Engineer: The target is arsenate reductase from Bacteroidota: MGKTELITIYHNQSCSKSCNALEVLKQSGKTYEVVEYLADVPTIEDLKTIVAKLKCKPHELIRTNEKVYIAQFKGKDLTDEEWIVAMHENPILIQRPILITRDKGIIARTPEALDNFQKS

The starting nanobody, numbered sequentially along its chain, is: EVQLLESGGGEVQPGGSLRLSCAASGFPISNYINSWYRQAPGKQREWVSTIFPKGFTAYAESVKGRFTISRDNAKNTLYLQMSSLRAEDTAVYYCATRAPYYDGGYYYNKKYWGQGTLVTVKP

Here is the predicted structure of the unmutated complex.
């Protein structure tokens, strides 16, 4: 059984989808590490790397149902760099869970996304 | 060269007010993202507030409604007006700026820090 590639999961223990993804990783036999991103806040460079591996715009990572988004960020015309700073300063805004490898990333919110990520 | 110099810290009674200043040199403050952070003894540095180039502001939940970030572009100075101060607001306060710099071969974005100013809220 090869454990040839490290998977990093950006995890929130209060989120059922994040907990489900972590449990799947624990049972997969793959090498992984857990970043509890509300406590160990991703750096600006970490977030730029995450966005690049997800192949998305920073704005697409924003959890728009959060009180801080609705109260302070909704409708604001921020640039990509400014959204990355906003997530660094307000990590609750970051969509989760995020699974990252050397070459790719996903937001693993469905069983299908998680299953596809594991097969690659 | 980018330099940030905080001032305005001191001792204050609970419920009191202070205004912190951060004088910036080497760049026009209005073009960049400017933030206040704070660090209580034995704790990790935590974000307090940010003002974006277009003037949008954001606050940590623990200070929202009590603190106001602002800037004076003509004086190249960032401010934090603090009111309704509590013992838990005791910390060294830092201003920070994300500004690009050029190292002779590459163009980078870098966060710059001031030296800090101490705010003590007495019981």
């Amino acid at each position: 059984m090869g454990k040839t590639e490290l998977i990093t999961i950006y995890h929130n223990q209060s989120c059922s989808k994040s907990c489900n993804a972590l449990e799947v990783l624990k049972q997969s036999g793959k090498t992984y590490e857990v970043v509890e991103y509300l406590a160990d806040v991703p750096t600006i460079e970490d977030l730029k790397t995450i966005v690049a591996k997800l192949k998305c715009k920073p704005h697409e990572l924003i959890r728009t149902n959060e009180k801080v988004y609705i109260a302070q960020f909704k409708g604001k015309d921020l640039t990509d760099e400014e959204w990355i700073v906003a997530m660094h300063e307000n990590p609750i805004l970051i969509q989760r869970p995020i699974l990252i490898t050397r070459d790719k990333g996903i937001i693993a919110r469905t069983p299908e996304a998680l299953d596809n990520f594991q097969k690659s | 060269e980018v330099q940030l110099l905080e001032s305005g810290g001191g001792e204050v009674q609970p419920g009191g007010s202070l205004r912190l200043s951060c004088a910036a040199s080497g760049f026009p403050i209005s073009n960049y993202i400017n933030s206040w952070y704070r660090q209580a003894p034995g704790k990790q540095r935590e974000w307090v507030s940010t003002i974006f180039p277009k003037g949008f502001t954001a606050y940590a939940e623990s200070v929202k409604g009590r603190f106001t970030i602002s800037r004076d572009n003509a004086k190249n100075t960032l401010y934090l007006q603090m009111s309704s101060l509590r013992a838990e607001d005791t910390a060294v306060y830092y201003c920070a700026t994300r500004a690009p710099y050029y190292d002779g071969g590459y163009y980078y974005n870098k966060k710059y820090w001031g030296q800090g100013t101490l705010v003590t809220v007495k019981p």

Analyst: However plausible they look, the structures and binding effects discussed here are all computed, not measured.

Engineer: What happens on mutating the binder's isoleucine 33 to arginine?

Analyst: It is predicted to be severely damaging. Ile33, in CDR1, rests against the target's Glu82 and Val85, whereas the mutant has no reliable binding pose. Arginine might seem a good partner for glutamate, but a long, charged side chain probably fits poorly beside the valine.

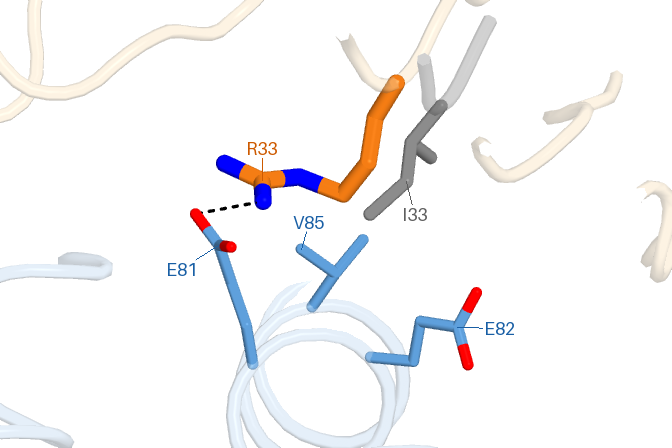
Isoleucine 33 to arginine, with the old side chain in gray, the new one in orange, and target Glu81, Glu82 and Val85 in blue. Here and below, any dashes link polar atoms that lie close in one sampled model; the text follows the consensus of the predictions, so the two can differ.

Engineer: And proline 100 to serine, in CDR3?

Analyst: This mutation is predicted to be advantageous, so the mutant becomes the reference for comparison. Pro100 has no consistent contact, while Ser100 hydrogen-bonds to the target's Glu81. A small hydrogen-bond donor plausibly suits this acidic patch.

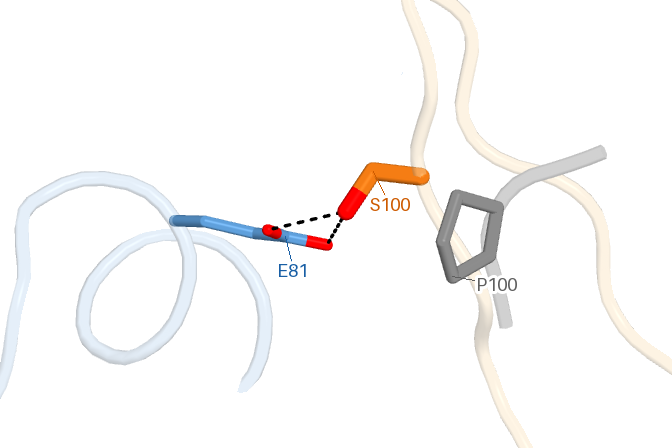
Proline 100 to serine, beside target Glu81.

Engineer: How does tyrosine 59 to glycine fare?

Analyst: The prediction is that it is damaging. This CDR2 position keeps its backbone hydrogen bond to the target's Gln72, but the binder's framework residue Lys64 loses contact with that glutamine. Glycine may loosen the segment that holds Lys64 in place.

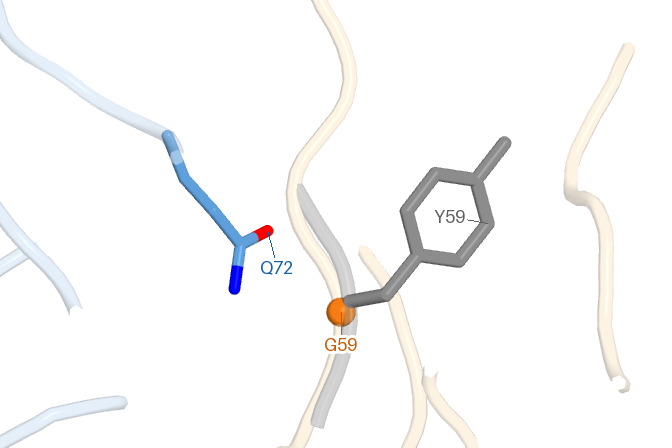
Tyrosine 59 to glycine, beside target Gln72.

Engineer: What about proline 53 to leucine, also in CDR2?

Analyst: It is predicted to be tolerated, with no clear change, and the reference stays. Pro53 only grazes the target's Glu82, while Leu53 lies against it and adds a backbone hydrogen bond. The contacts don't explain why this brings no gain.

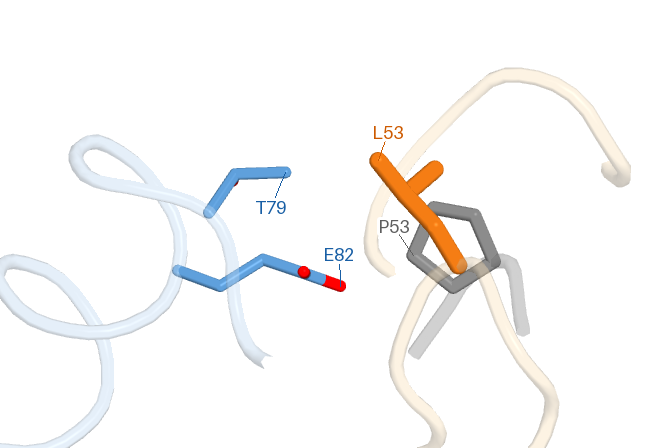
Proline 53 to leucine, with target Thr79 and Glu82.

Engineer: Suppose we combine isoleucine 33 to histidine, alanine 58 to glutamine and arginine 98 to alanine?

Analyst: Together they are predicted to be highly damaging, and no convincing complex emerges. In the reference, Ile33 meets target Glu82 and Val85, Ala58 in CDR2 meets target Phe73, and Arg98 in CDR3 meets target Ile44 and Val85. Adding polarity or removing bulk could spoil this largely nonpolar packing, though no single mutation can be blamed.

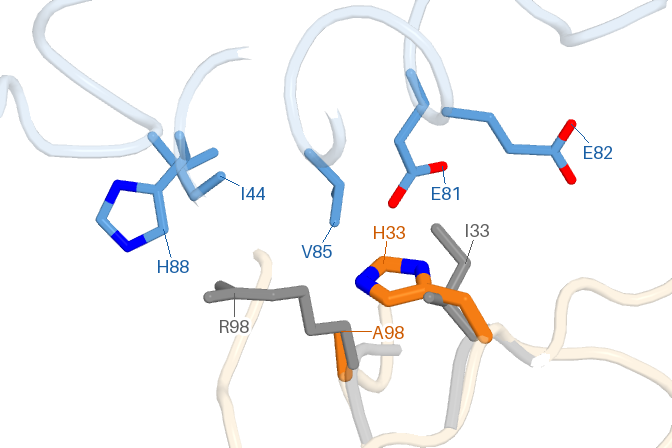
Isoleucine 33 to histidine and arginine 98 to alanine, overlaid on the reference pose near target Ile44, Glu82 and Val85.

Engineer: And isoleucine 33 to alanine with phenylalanine 52 to proline?

Analyst: The pair is predicted to be very damaging, leaving the binder without a dependable pose. Phe52, in CDR2, normally nestles among the target's Phe73, Leu78 and Glu82. Both mutations remove hydrophobic surface, and proline may also distort the backbone.

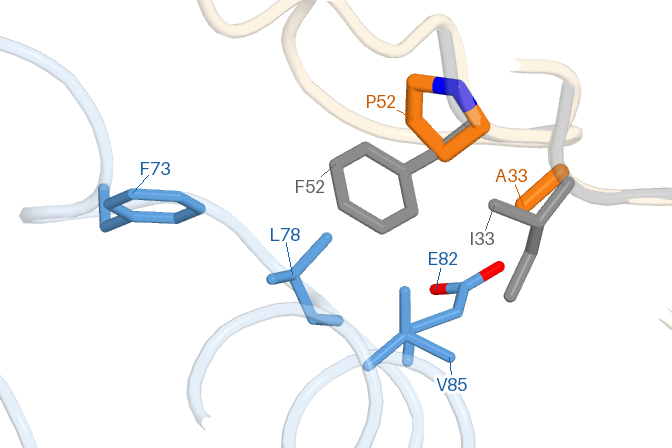
Phenylalanine 52 to proline and isoleucine 33 to alanine, overlaid on the reference pose near target Phe73, Leu78, Glu82 and Val85.

Engineer: What comes of phenylalanine 52 to valine, lysine 54 to leucine and alanine 58 to leucine?

Analyst: This CDR2 mutant is predicted to be severely damaging, and its placement is uncertain. It gives up the aromatic ring and Lys54's salt bridge to target Asp77, while adding bulk beside target Phe73. Hydrophobicity alone apparently cannot replace shape and charge.

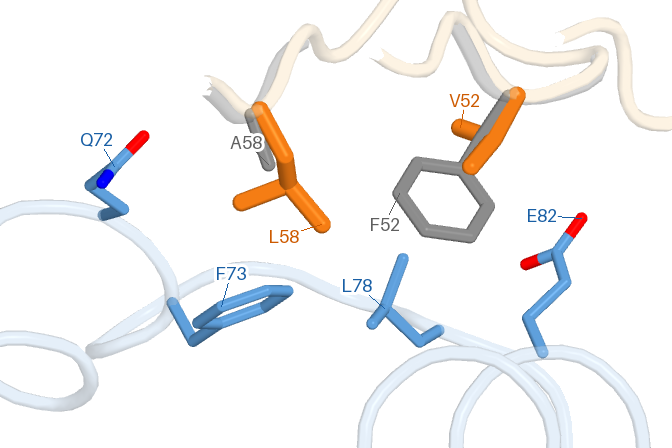
Phenylalanine 52 to valine and alanine 58 to leucine, overlaid on the reference pose near target Gln72, Phe73, Leu78 and Glu82.

Engineer: How about lysine 54 to serine, serine 100 to glycine and tyrosine 108 to glycine?

Analyst: Strongly damaging, by prediction, with no trustworthy pose. The side chains that pair with the target's Asp77 and Glu81 are gone, as is Tyr108's faint contact with target Lys48. Two new glycines may also make CDR3 too flexible, but these effects can't be separated.

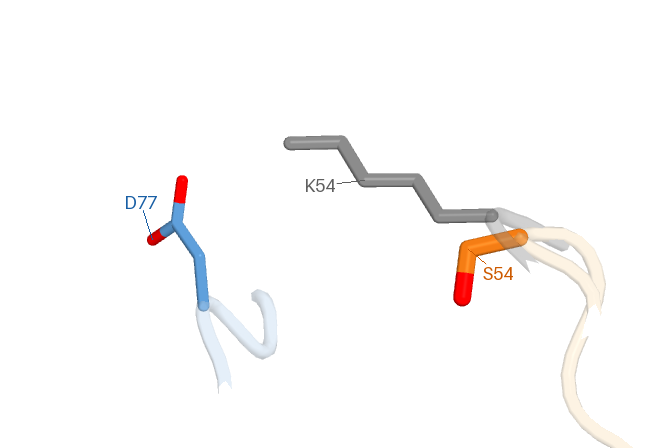
Lysine 54 to serine, beside target Asp77.

Engineer: What do proline 53 to valine and alanine 99 to proline do together?

Analyst: They are predicted to be advantageous, and both enter the reference. Val53 presses against target Glu82 and makes a backbone hydrogen bond to it. In CDR3, Pro99 brushes target Glu81, where alanine had no stable contact. The binder's Arg98 gains a salt bridge to target Glu89, and Ser100 gains contact with target Glu82 and a backbone hydrogen bond to target Thr79. Since Leu53 makes the same contacts as Val53 without benefit, Pro99 may help by shaping CDR3, but neither mutation is seen alone.

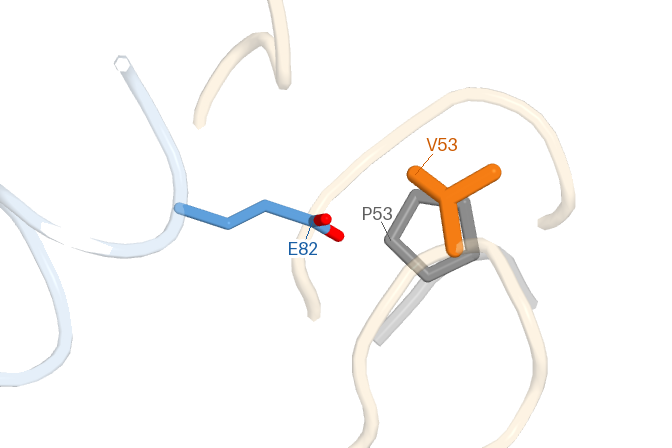
Proline 53 to valine, beside target Glu82.

Engineer: And serine 35 to lysine, in CDR1?

Analyst: That is predicted to be highly damaging. Ser35 hydrogen-bonds to the target's Glu89, and with lysine the binder finds no clear position. Despite its complementary charge, lysine is probably too long for the space.

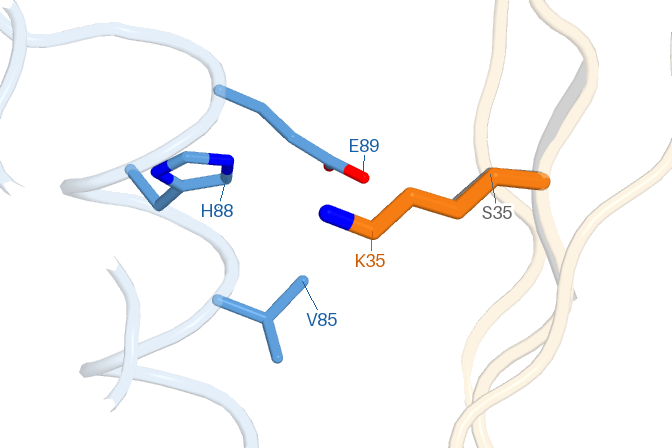
Serine 35 to lysine, overlaid on the reference pose near target Val85, His88 and Glu89.

Engineer: What about alanine 58 to tyrosine with serine 100 to aspartate?

Analyst: The combination is predicted to be very damaging. Tyr58 keeps contact with target Phe73, reaches Gln72 and hydrogen-bonds to Glu89. However, the binder's Phe52 trades target Phe73 for Val85, Val53 loses its packing against target Glu82, and Phe56 loses target Asp77. Asp100 gives up serine's contacts and only skims target Glu81. Crowding in CDR2 and repulsion between acids are both plausible causes.

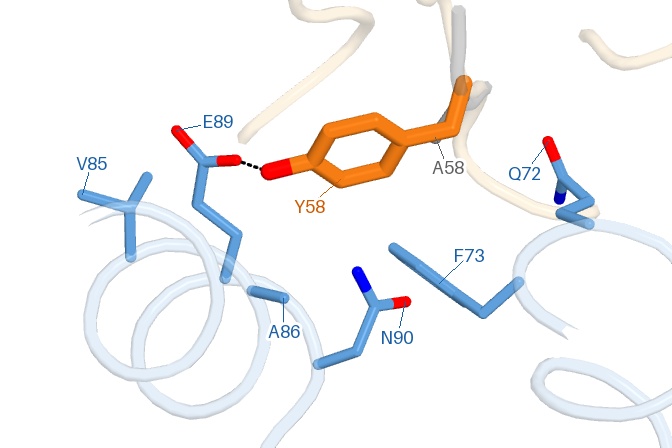
Alanine 58 to tyrosine, with target Gln72, Phe73 and Glu89.

Engineer: How does serine 100 to methionine do?

Analyst: Methionine is predicted to be severely damaging here. It leans on the target's Glu81, but the backbone bond to target Thr79 and the contact with Glu82 disappear. The larger side chain may push the loop out of position.

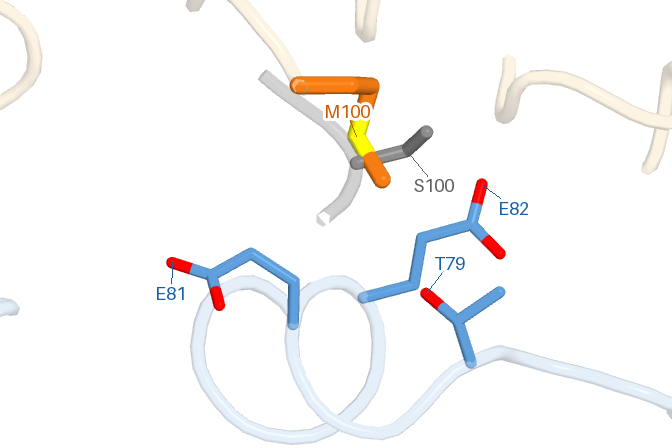
Serine 100 to methionine, with target Thr79, Glu81 and Glu82.

Engineer: And threonine 50 to valine, in CDR2?

Analyst: A strongly damaging effect is predicted, with no well-defined complex. Valine is nearly threonine's shape but lacks the hydroxyl that bonds to the target's Glu89, which suggests that this hydrogen bond matters a great deal.

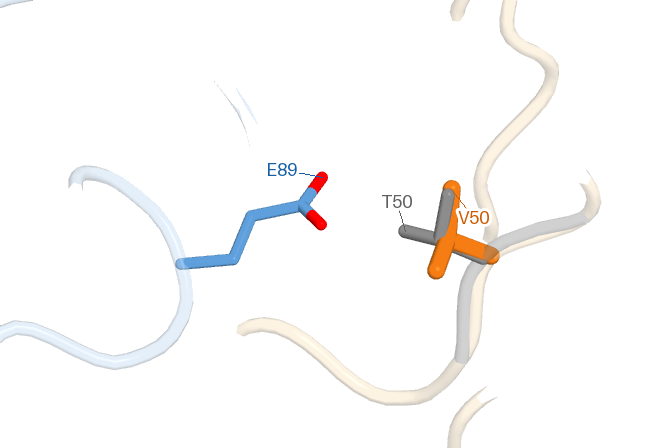
Threonine 50 to valine, overlaid on the reference pose near target Glu89.

Engineer: What follows from tyrosine 59 to proline?

Analyst: It is predicted to be highly damaging, and the pose becomes unreliable. Both tyrosine and glycine make a backbone hydrogen bond to the target's Gln72. Proline lacks an amide hydrogen and restricts the backbone, and either feature could break that bond.

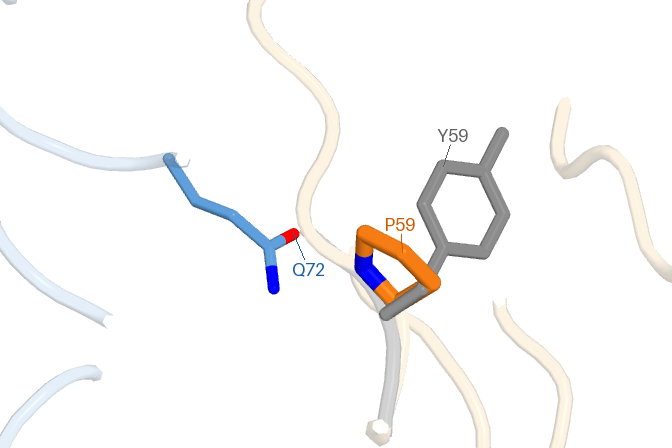
Tyrosine 59 to proline, overlaid on the reference pose near target Gln72.

Engineer: Suppose we take serine 30 to glutamate, isoleucine 33 to tyrosine and tyrosine 108 to proline?

Analyst: The trio is predicted to be very damaging, yielding no credible pose. Ser30, in CDR1, has no lasting contact and Tyr108 has little, whereas Ile33 fits against target Glu82 and Val85. Tyrosine could crowd that spot, glutamate could repel the acidic surface, or proline could bend CDR3.

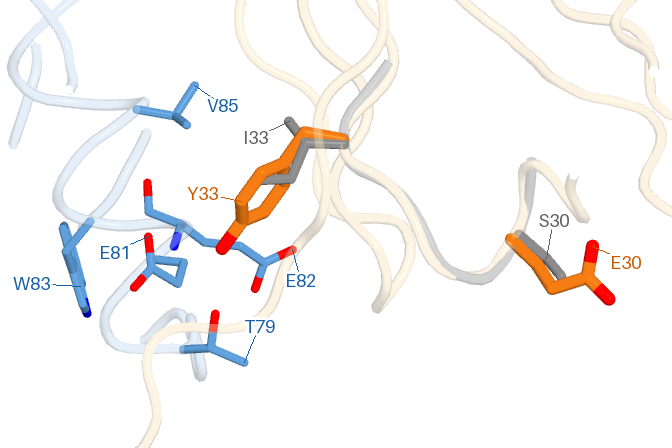
Isoleucine 33 to tyrosine and serine 30 to glutamate, overlaid on the reference pose near target Glu81, Glu82 and Val85.

Engineer: What about phenylalanine 56 to isoleucine, arginine 98 to leucine and tyrosine 102 to histidine?

Analyst: This set is predicted to be advantageous, and all three join the reference. In CDR2, Ile56 keeps contact with target Lys76 and Leu78 but not Asp77. In CDR3, Leu98 exchanges the salt bridge to target Glu89 for packing against Ile44 and Val85, and His102 drops a marginal contact with target Glu81.

Elsewhere, the binder's Phe52 gains target Val85, and its Lys111 hydrogen-bonds to target His88. Its Tyr37 loses a hydrogen bond to target Glu89, and Ser100 lets go of target Thr79 and Glu82. Better nonpolar packing may outweigh those losses, though the credit can't be divided.

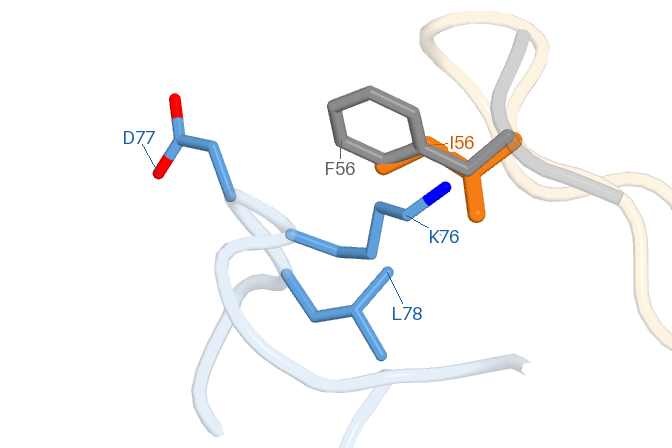
Phenylalanine 56 to isoleucine, with target Lys76, Asp77 and Leu78.

Engineer: And tyrosine 101 to phenylalanine, in CDR3?

Analyst: The swap is predicted to be tolerated but neutral, so the reference keeps tyrosine. Neither ring holds a contact with the target, so the hydroxyl probably contributes little.

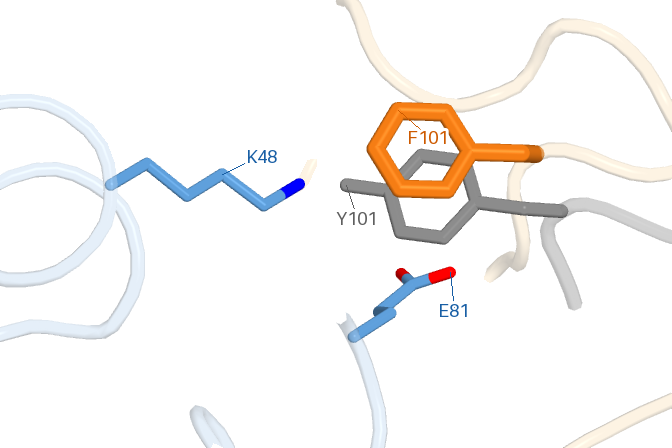
Tyrosine 101 to phenylalanine, with target Lys48 and Glu81.

Engineer: How about phenylalanine 52 to valine with tyrosine 101 to proline?

Analyst: These are predicted to be severely damaging, with no settled pose. Valine probably cannot span the target's Phe73, Leu78, Glu82 and Val85 as Phe52 does, although proline may separately disturb CDR3.

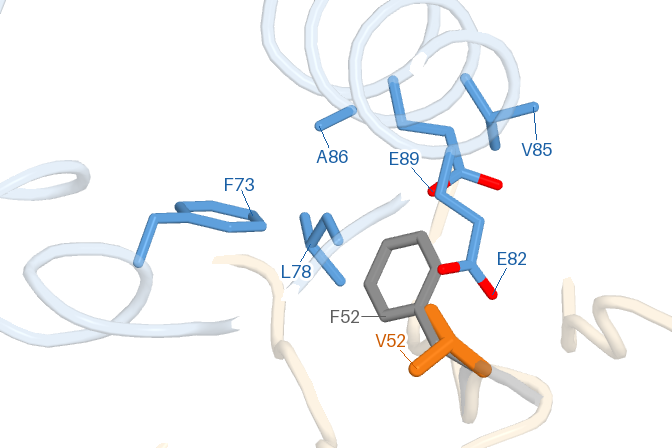
Phenylalanine 52 to valine, overlaid on the reference pose near target Phe73, Leu78, Glu82 and Val85.

Engineer: Which design comes out best overall?

Analyst: The one carrying Val53, Ile56, Leu98, Pro99, Ser100 and His102. It is predicted to be far better than the start, with a confidently modelled interface: EVQLLESGGGEVQPGGSLRLSCAASGFPISNYINSWYRQAPGKQREWVSTIFVKGITAYAESVKGRFTISRDNAKNTLYLQMSSLRAEDTAVYYCATLPSYHDGGYYYNKKYWGQGTLVTVKP

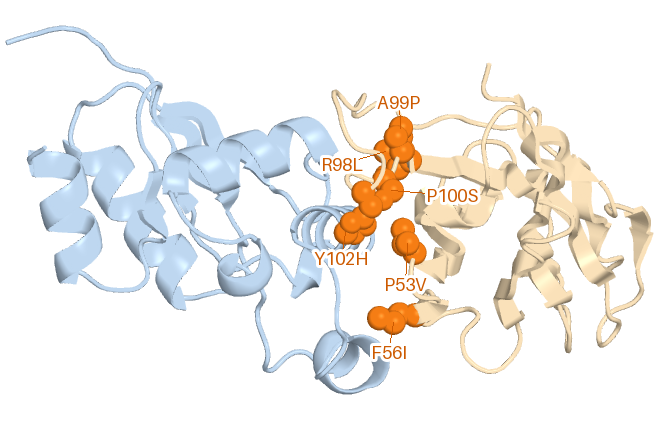
The final complex, with the target in pale blue, the binder in pale orange and side chains that differ from the start as orange spheres.

Engineer: So what does this target want from a binder?

Analyst: The predictions favor well-fitted hydrophobic side chains over the target's Ile44, Phe73, Leu78 and Val85, supplied by the binder's Ile33, aromatic Phe52, Ile56, small Ala58 and Leu98. They also favor hydrogen-bond donors around target Glu89, namely the short hydroxyls of Ser35 and Thr50, plus framework Trp47. Around these, the binder's Lys54 pairs with target Asp77, Val53 meets target Glu82, Tyr59 and Lys64 hold target Gln72, and Asn109 and Lys111 bond to target Lys48 and His88, respectively. Serine fares best among the residues tried at binder position 100, although its contacts vary.

Single mutations in the binder argue against long, charged residues at 33 and 35, losing the hydroxyl at 50, glycine or proline at 59, and methionine at 100. Less directly, the combined mutants argue against shrinking Phe52, removing the charge of Lys54 or enlarging Ala58.